Scientist: The target is the small subunit of glycerol dehydratase reactivation factor from Fusobacteriaceae: MDNRPNITLFCSDNIDREYINEILWGIEEEEIPYLLKIVPSKEVVKENYVSGTLEIGIGVLENGDALLTTRKYDKEYIQKANIFVEKNKLRDLGSNGARLVKGLPLR

The starting minibinder is: DPGGVSVEVRQLSRNRAVVIVRDRNGNEIDRLGPPFDPEDPDIVDEIVDFLAEALTKPLSEEELEEALRQIREKLERLREEMLEELQ

Computed backbone of the complex, before any changes:
């Protein structure tokens, strides 16, 4: 049996966690566990938040861009929302991350 | 120092919880959540085993061991409290 499906988020340590709460709540609403890691900005790279058996991940960059991607996606991201100026898109970005983990249609 | 990392465990609902790991300055460095089913007898072991692999990179071996000790202790206490609420 594989480990439980989950989604990993790497968030740059200059970001106040309060700004990503909507992302986390979107994931929680889809009933997928998450692991949030708060790291130096240079460590928020795709190779870190999509690794091993984790095909889907979210990176929150130093500039506030939250990037949802998959390990094998050939572009930088599937979906992006800036946590400061696009607050109304953050819930959907988190929910879509969880939906990708479950194989469900994106919203 | 005697503090090192600290762990907070918070119940969100009857089957959901969050684990928060902070450094010696009180800054949150890791957060895991939910689900947390208190009726699953393996839930604490599963979470501790997952975090043992997931937390290693940002923490020293000594900090990791202390964080895992606190996580296990506090999750076991929370699980017991949640089971009492179900009774």
């Amino acid at each position: 049996m594989d480990n439980r499906p989950n989604i990993t988020l790497f968030c740059s340590d200059n970001i106040d966690r309060e700004y990503i709460n909507e992302i986390l709540w979107g994931i929680e609403e889809e009933e997928i566990p998450y692991l949030l890691k708060i790291v130096p900005s240079k460590e928020v790279v795709k190779e870190n938040y999509v690794s091993g058996t984790l095909e889907i991940g979210i990176g929150v960059l130093e500039n506030g861009d939250a990037l949802l991607t998959t390990r094998k996606y050939d572009k930088e991201y599937i979906q992006k929302a800036n946590i400061f100026v696009e607050k109304n898109k953050l819930r959907d970005l988190g929910s879509n991350g969880a939906r990708l983990v479950k194989g469900l249609p994106l919203r | 120092d005697p503090g090192g990392v600290s762990v907070e465990v918070r119940q969100l609902s009857r089957n959901r919880a969050v684990v928060i790991v902070r450094d010696r300055n009180g800054n949150e460095i890791d957060r895991l959540g939910p689900p947390f089913d208190p009726e699953d007898p393996d839930i604490v072991d599963e979470i501790v085993d997952f975090l043992a692999e997931a937390l290693t990179k940002p923490l020293s071996e000594e900090e990791l061991e202390e964080a895992l000790r606190q996580i296990r202790e506090k999750l076991e206490r929370l699980r017991e409290e949640m089971l009492e609420e179900l009774q």

Colleague: All structures and outcomes here are computed predictions, untested by experiment.

Scientist: The first trial is E28R+L32Y. The binder's loop residue Glu28 forms a salt bridge with target Arg17 and touches Ile38, while its third-strand Leu32 rests on target Leu35. Is predicted binding better, worse or the same?

Colleague: Far worse, so the start remains the reference. No reliable pose emerges. Reversing the charge may repel target Arg17, and tyrosine may fit poorly.

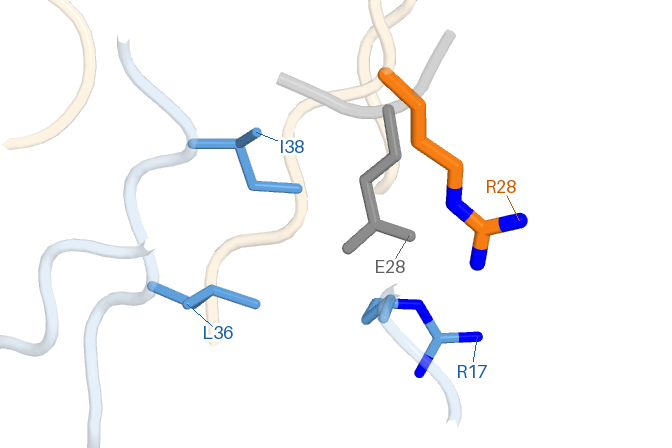
E28R overlaid on the earlier pose, with the old side chain gray, the new one orange, and target Arg17, Leu36 and Ile38 blue. Dashes in these pictures mark polar contacts in a single prediction; the text goes by what most predictions agree on, which may be fewer bonds.

Scientist: In R16K+L51P, the binder's second-strand Arg16 pairs with target Glu28, and its first-helix Leu51 grazes target Leu35. Is affinity gained or lost?

Colleague: Much is lost in the prediction, and the binder's placement becomes uncertain. Lysine keeps the charge, so proline disrupting the helix is a plausible cause.

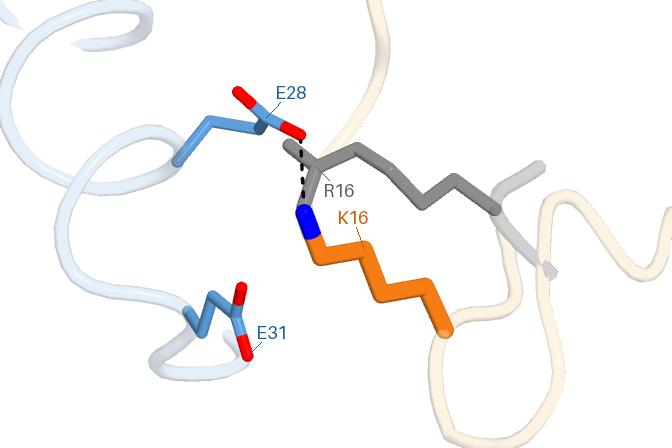
R16K beside target Glu28 and Glu31.

Scientist: Verdict on R31K+P58L? Binder Arg31, on the third strand, touches target Arg17, Tyr34 and Leu36, sharing a backbone hydrogen bond with the last. The binder's loop Pro58 has no steady partner.

Colleague: Strongly detrimental to predicted binding. There is no trustworthy pose to explain why, though lysine would keep a positive charge near target Arg17.

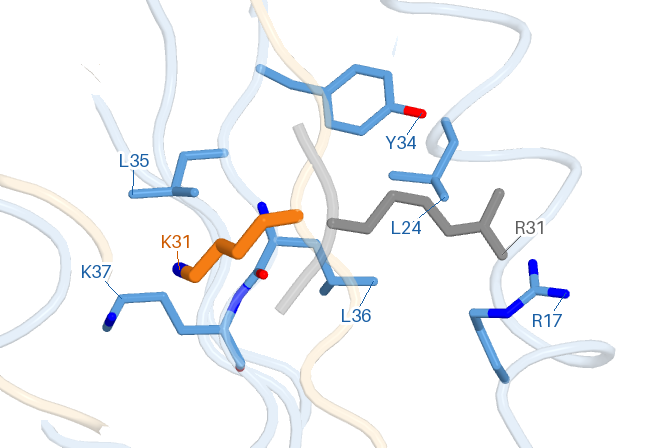
R31K overlaid on the earlier pose, near target Arg17, Tyr34 and Leu36.

Scientist: The binder's loop Pro35 meets target Pro33, and its helical Phe50 meets target Asn6 and Leu35. Does P35L+F50L favour complex formation or disfavour it?

Colleague: Neither; the prediction is about the same, and the reference stays. Binder Leu35 still meets target Pro33, while Leu50 moves to target Arg4 and Pro5. Binder Asp30 loses its salt bridge. Leucine seems a passable hydrophobic substitute here.

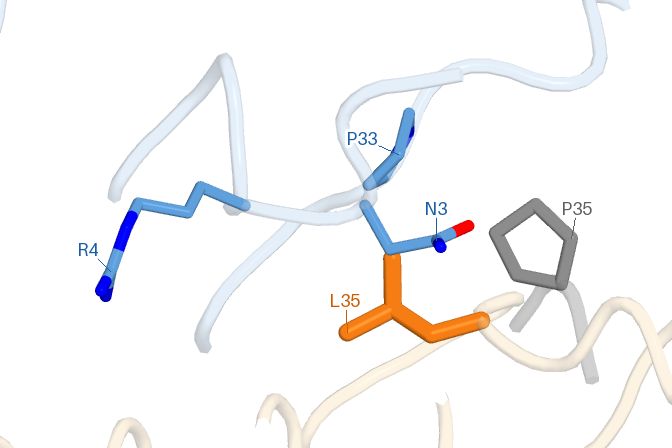
P35L with target Asn3, Arg4 and Pro33.

Scientist: Would binding be better or worse after D30L+R31I? On the binder's third strand, Asp30 pairs with target Lys37, and Arg31 lies against target Arg17, Tyr34 and Leu36.

Colleague: Far better, as modelled, and this becomes the reference. Leu30 covers target Leu35, while Ile31 touches target Arg17 and Leu36 and keeps the backbone bond. The pose shifts: binder Lys57 now pairs with target Glu43, and binder Leu12 reaches target Glu28, which loses its bridge to binder Arg16. Added hydrophobic contact and relief of arginine repulsion probably help, though the swaps cannot be separated.

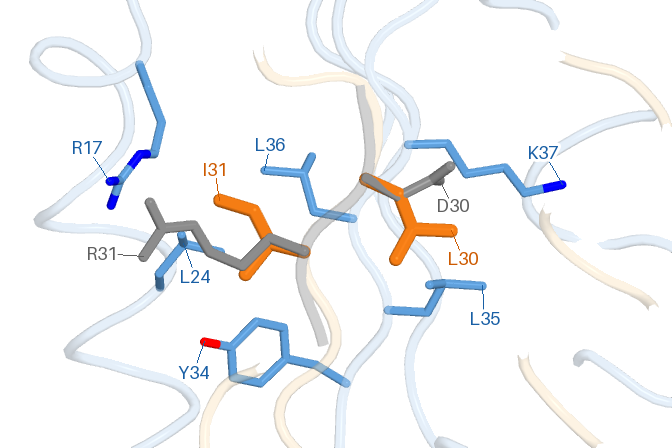
D30L+R31I with target Arg17, Leu35, Leu36 and Lys37.

Scientist: Binder Arg16 now touches target Glu31, and binder Ile29 shares a backbone bond with target Ile38. Does binding drop with R16N+I29L?

Colleague: Yes, predicted binding drops sharply. Neither new residue holds a contact, the pose moves, and the bridge to target Glu43 disappears. Both replacements favour strands less, which may matter.

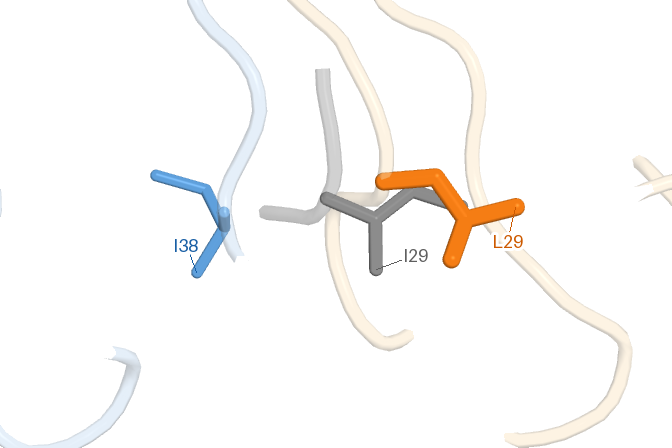
I29L beside target Ile38.

Scientist: L32I+K57E changes the binder's Leu32, on target Leu35, and its loop Lys57, paired with target Glu43. Better, worse or the same?

Colleague: Far worse in the prediction. Ile32 keeps its partner, but Glu57 has none, and the shifted binder loses its backbone bond to target Tyr34. Repulsion between the glutamates could contribute.

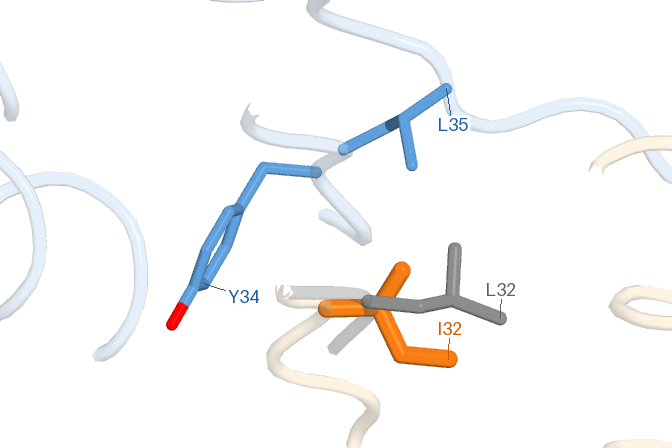
L32I with target Tyr34 and Leu35.

Scientist: Does L32S+E46L gain or lose affinity? Binder Leu32 touches target Leu35, while binder Glu46, in the first helix, touches target Met1 and hydrogen-bonds to Asn3.

Colleague: It loses a great deal of predicted affinity. Ser32 turns to target Tyr34, Leu46 disengages, and the backbone bond to target Ile38 passes from binder Ile29 to Glu28. The strand seems to slip without those anchors.

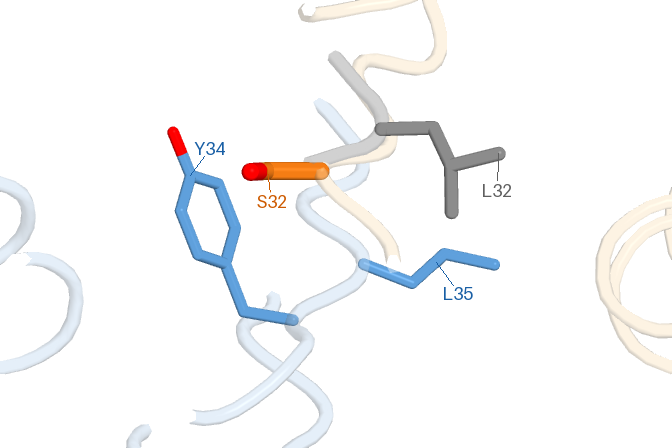
L32S with target Tyr34 and Leu35.

Scientist: Verdict on R16K+L32M, replacing the binder residues that touch target Glu31 and Leu35?

Colleague: Highly detrimental, as computed. Lys16 bonds to the backbone of target Glu28, and Met32 lies against target Glu28 and Tyr34. Links to target Lys37 and Glu43 vanish, and the new contacts apparently cannot compensate.

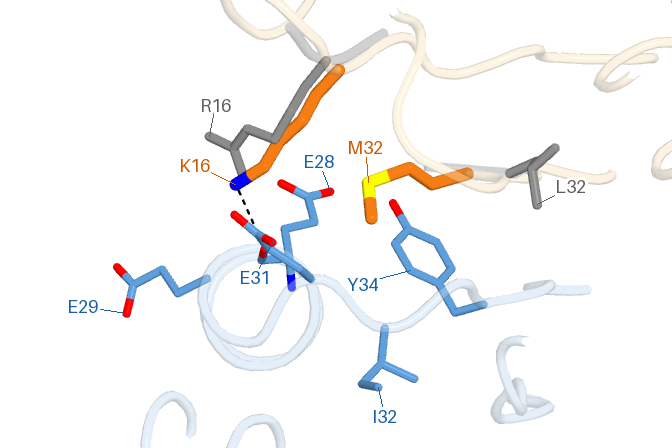
R16K+L32M near target Glu28, Glu31 and Tyr34, with the old binder overlaid on the new pose.

Scientist: Binder Leu30 and Phe50 both touch target Leu35, and Phe50 also reaches target Arg4 and Pro5. Is complex formation favoured by L30I+F50A?

Colleague: It is predicted to be heavily disfavoured, with no dependable pose. Removing the ring probably hollows out the hydrophobic patch, though isoleucine's different branching may contribute.

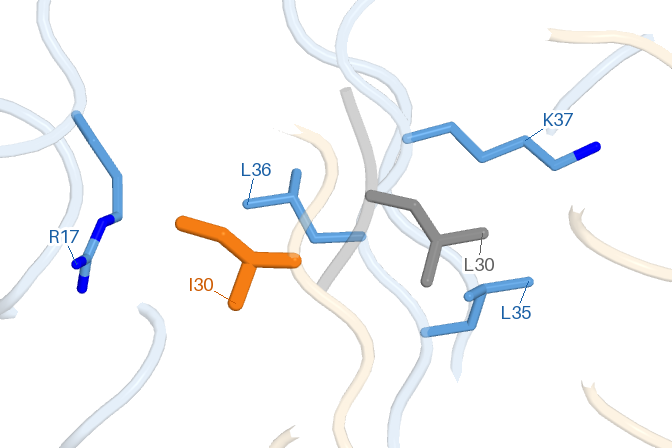
L30I overlaid on the earlier pose, near target Leu35, Leu36 and Lys37.

Scientist: Would binding be better or worse after L32I+I43L? Binder Leu32 rests on target Leu35, and the binder's helical Ile43 only brushes target Asn3.

Colleague: Much worse, the prediction says. Ile32 keeps its contact and Leu43 has none, while links to target Lys37 and Glu43 break. Both trials with Ile32 fare badly, hinting that shape matters, but neither isolates it.

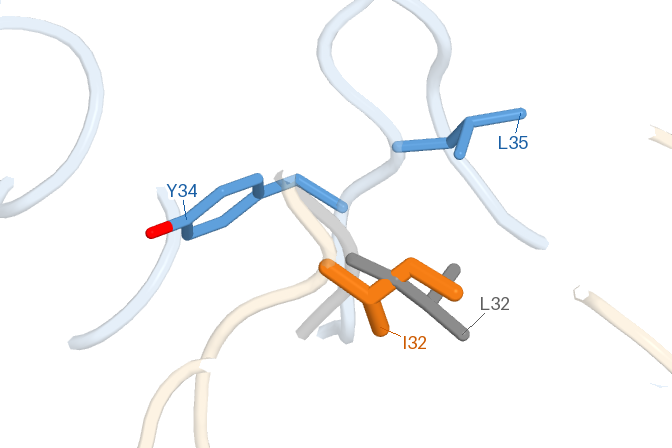
L32I beside target Tyr34 and Leu35.

Scientist: Judge I29M+I47H. Binder Ile29 pairs its backbone with target Ile38, and the binder's helical Ile47 skims target Asn3. Does binding drop?

Colleague: Yes, modelled binding drops steeply, leaving no convincing pose. Losing these isoleucines might unsettle the binder's own fold, but the contacts don't explain it.

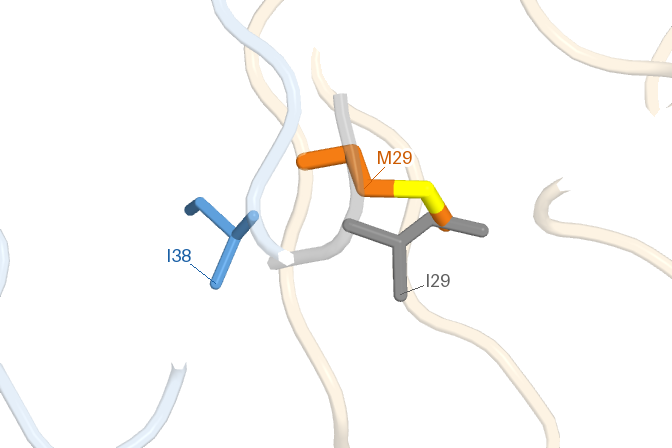
I29M overlaid on the earlier pose, beside target Ile38.

Scientist: In R16F+A54E, binder Arg16 touches target Glu31, and the binder's helical Ala54 bonds through its backbone to target Lys37. Better, worse or the same?

Colleague: Better in the prediction, so both swaps join the reference. Phe16 spreads over target Glu31, Ile32 and Pro33. Glu54 touches target Leu35 and forms a salt bridge with Lys37, and binder Ile31 picks up target Tyr34. Broader nonpolar contact and charge pairing could each help.

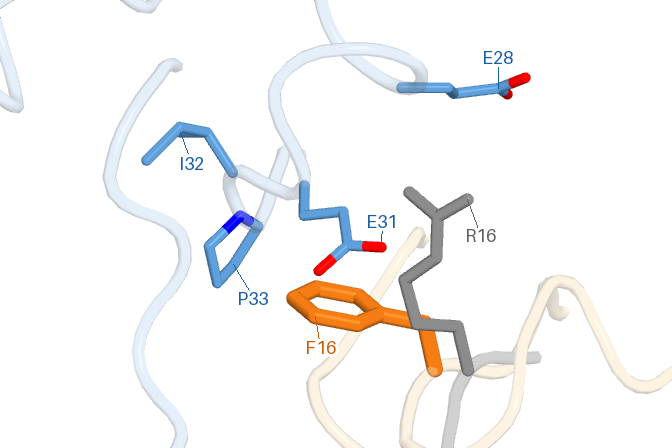
R16F with target Glu31, Ile32 and Pro33.

Scientist: Does E28K+L30F gain or lose affinity? Binder Glu28 pairs with target Arg17, and binder Leu30 covers target Leu35.

Colleague: Expected affinity falls a long way, and the binder cannot be placed reliably. As with E28R, a positive charge may repel target Arg17; phenylalanine may also crowd the patch.

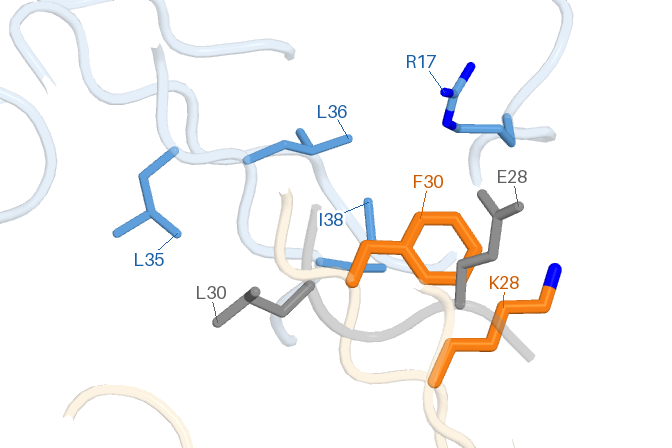
E28K+L30F with target Arg17, Leu35 and Ile38.

Scientist: Verdict on F16G+F50L? Binder Phe16 covers target Glu31 through Pro33, and binder Phe50 touches target Pro5 and Leu35.

Colleague: Very detrimental to computed binding. Gly16 holds no contact, Leu50 keeps only target Pro5, and the bridge to target Glu43 goes. F50L is tolerated alongside P35L, which points toward glycine, although that trial has a different reference.

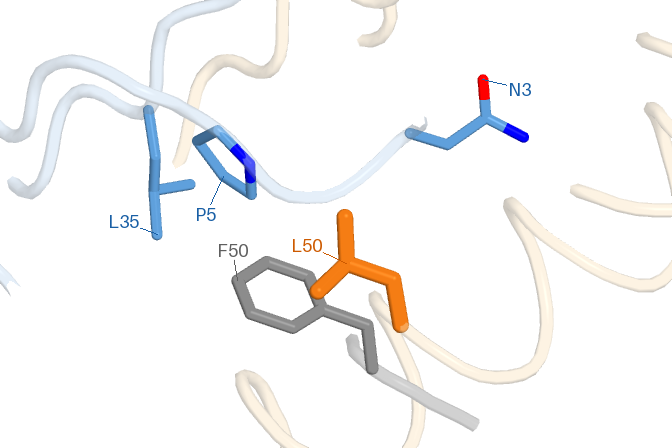
F50L with target Asn3, Pro5 and Leu35.

Scientist: F16L+G33A changes that same Phe16 and the binder's third-strand Gly33, whose backbone bonds to target Tyr34. Is complex formation favoured or disfavoured?

Colleague: Favoured, as predicted, making this the reference. Leu16 retains target Glu31 and Pro33. Ala33 keeps the backbone bond and now leans on target Tyr34, which binder Ile31 releases. Binder Leu32 and Phe50 gain target Pro5 and Met1, respectively. Alanine may steady the strand while leucine supplies enough nonpolar surface.

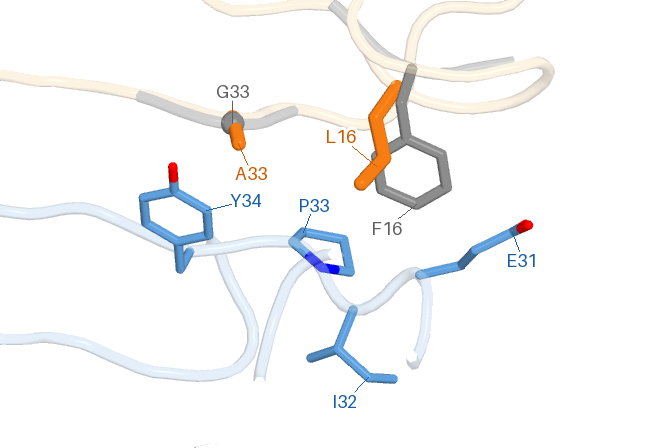
F16L+G33A with target Glu31, Pro33 and Tyr34.

Scientist: Would binding be better or worse after R14W+A33N? The binder's loop Arg14 has no lasting contact, and its Ala33 sits against target Tyr34.

Colleague: Worse, by prediction. Trp14 finds no partner. Asn33 touches target Pro33 and adds a hydrogen bond to the backbone of target Tyr34, but binder Leu16 loses its contacts. Perhaps the larger, polar asparagine displaces it.

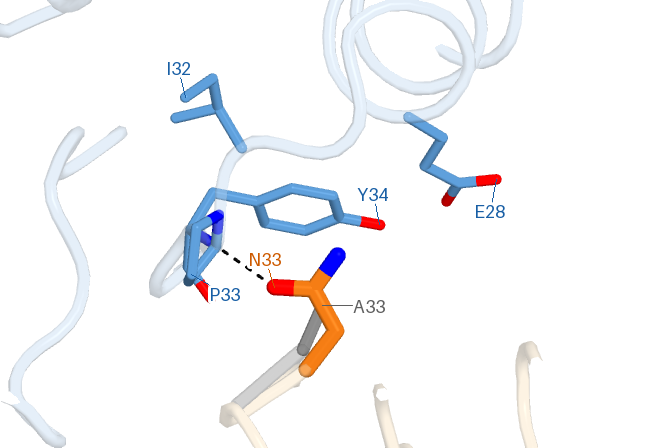
A33N with target Ile32, Pro33 and Tyr34.

Scientist: Which design is best overall?

Colleague: The one carrying R16L+D30L+R31I+G33A+A54E, predicted to bind far better than the start, with a confidently modelled interface: DPGGVSVEVRQLSRNLAVVIVRDRNGNEILILAPPFDPEDPDIVDEIVDFLAEELTKPLSEEELEEALRQIREKLERLREEMLEELQ

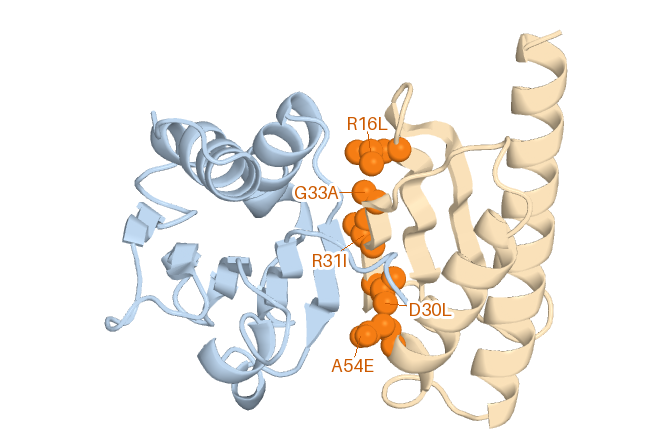
The final complex, with the target pale blue, the binder pale orange, and side chains that differ from the start as orange spheres.

Scientist: What does this target want from a binder?

Colleague: The predictions favour a strand whose positions 29, 31 and 33 pair backbones with target Ile38, Leu36 and Tyr34, with isoleucine at the first two and a small alanine at the third. Binder Leu30, Leu32 and Phe50 form a hydrophobic patch around target Leu35, and leucine or phenylalanine at binder position 16 covers target Pro33. Around these, binder Glu28, Glu54 and Lys57 complement target Arg17, Lys37 and Glu43, while binder Glu46 hydrogen-bonds to target Asn3.

They argue against positive charge at binder positions 28 and 31, negative charge at 57, replacing Leu32, tiny residues at 16 or 50, and proline within the helix. Since every swap comes paired with another, each single-position preference remains an inference.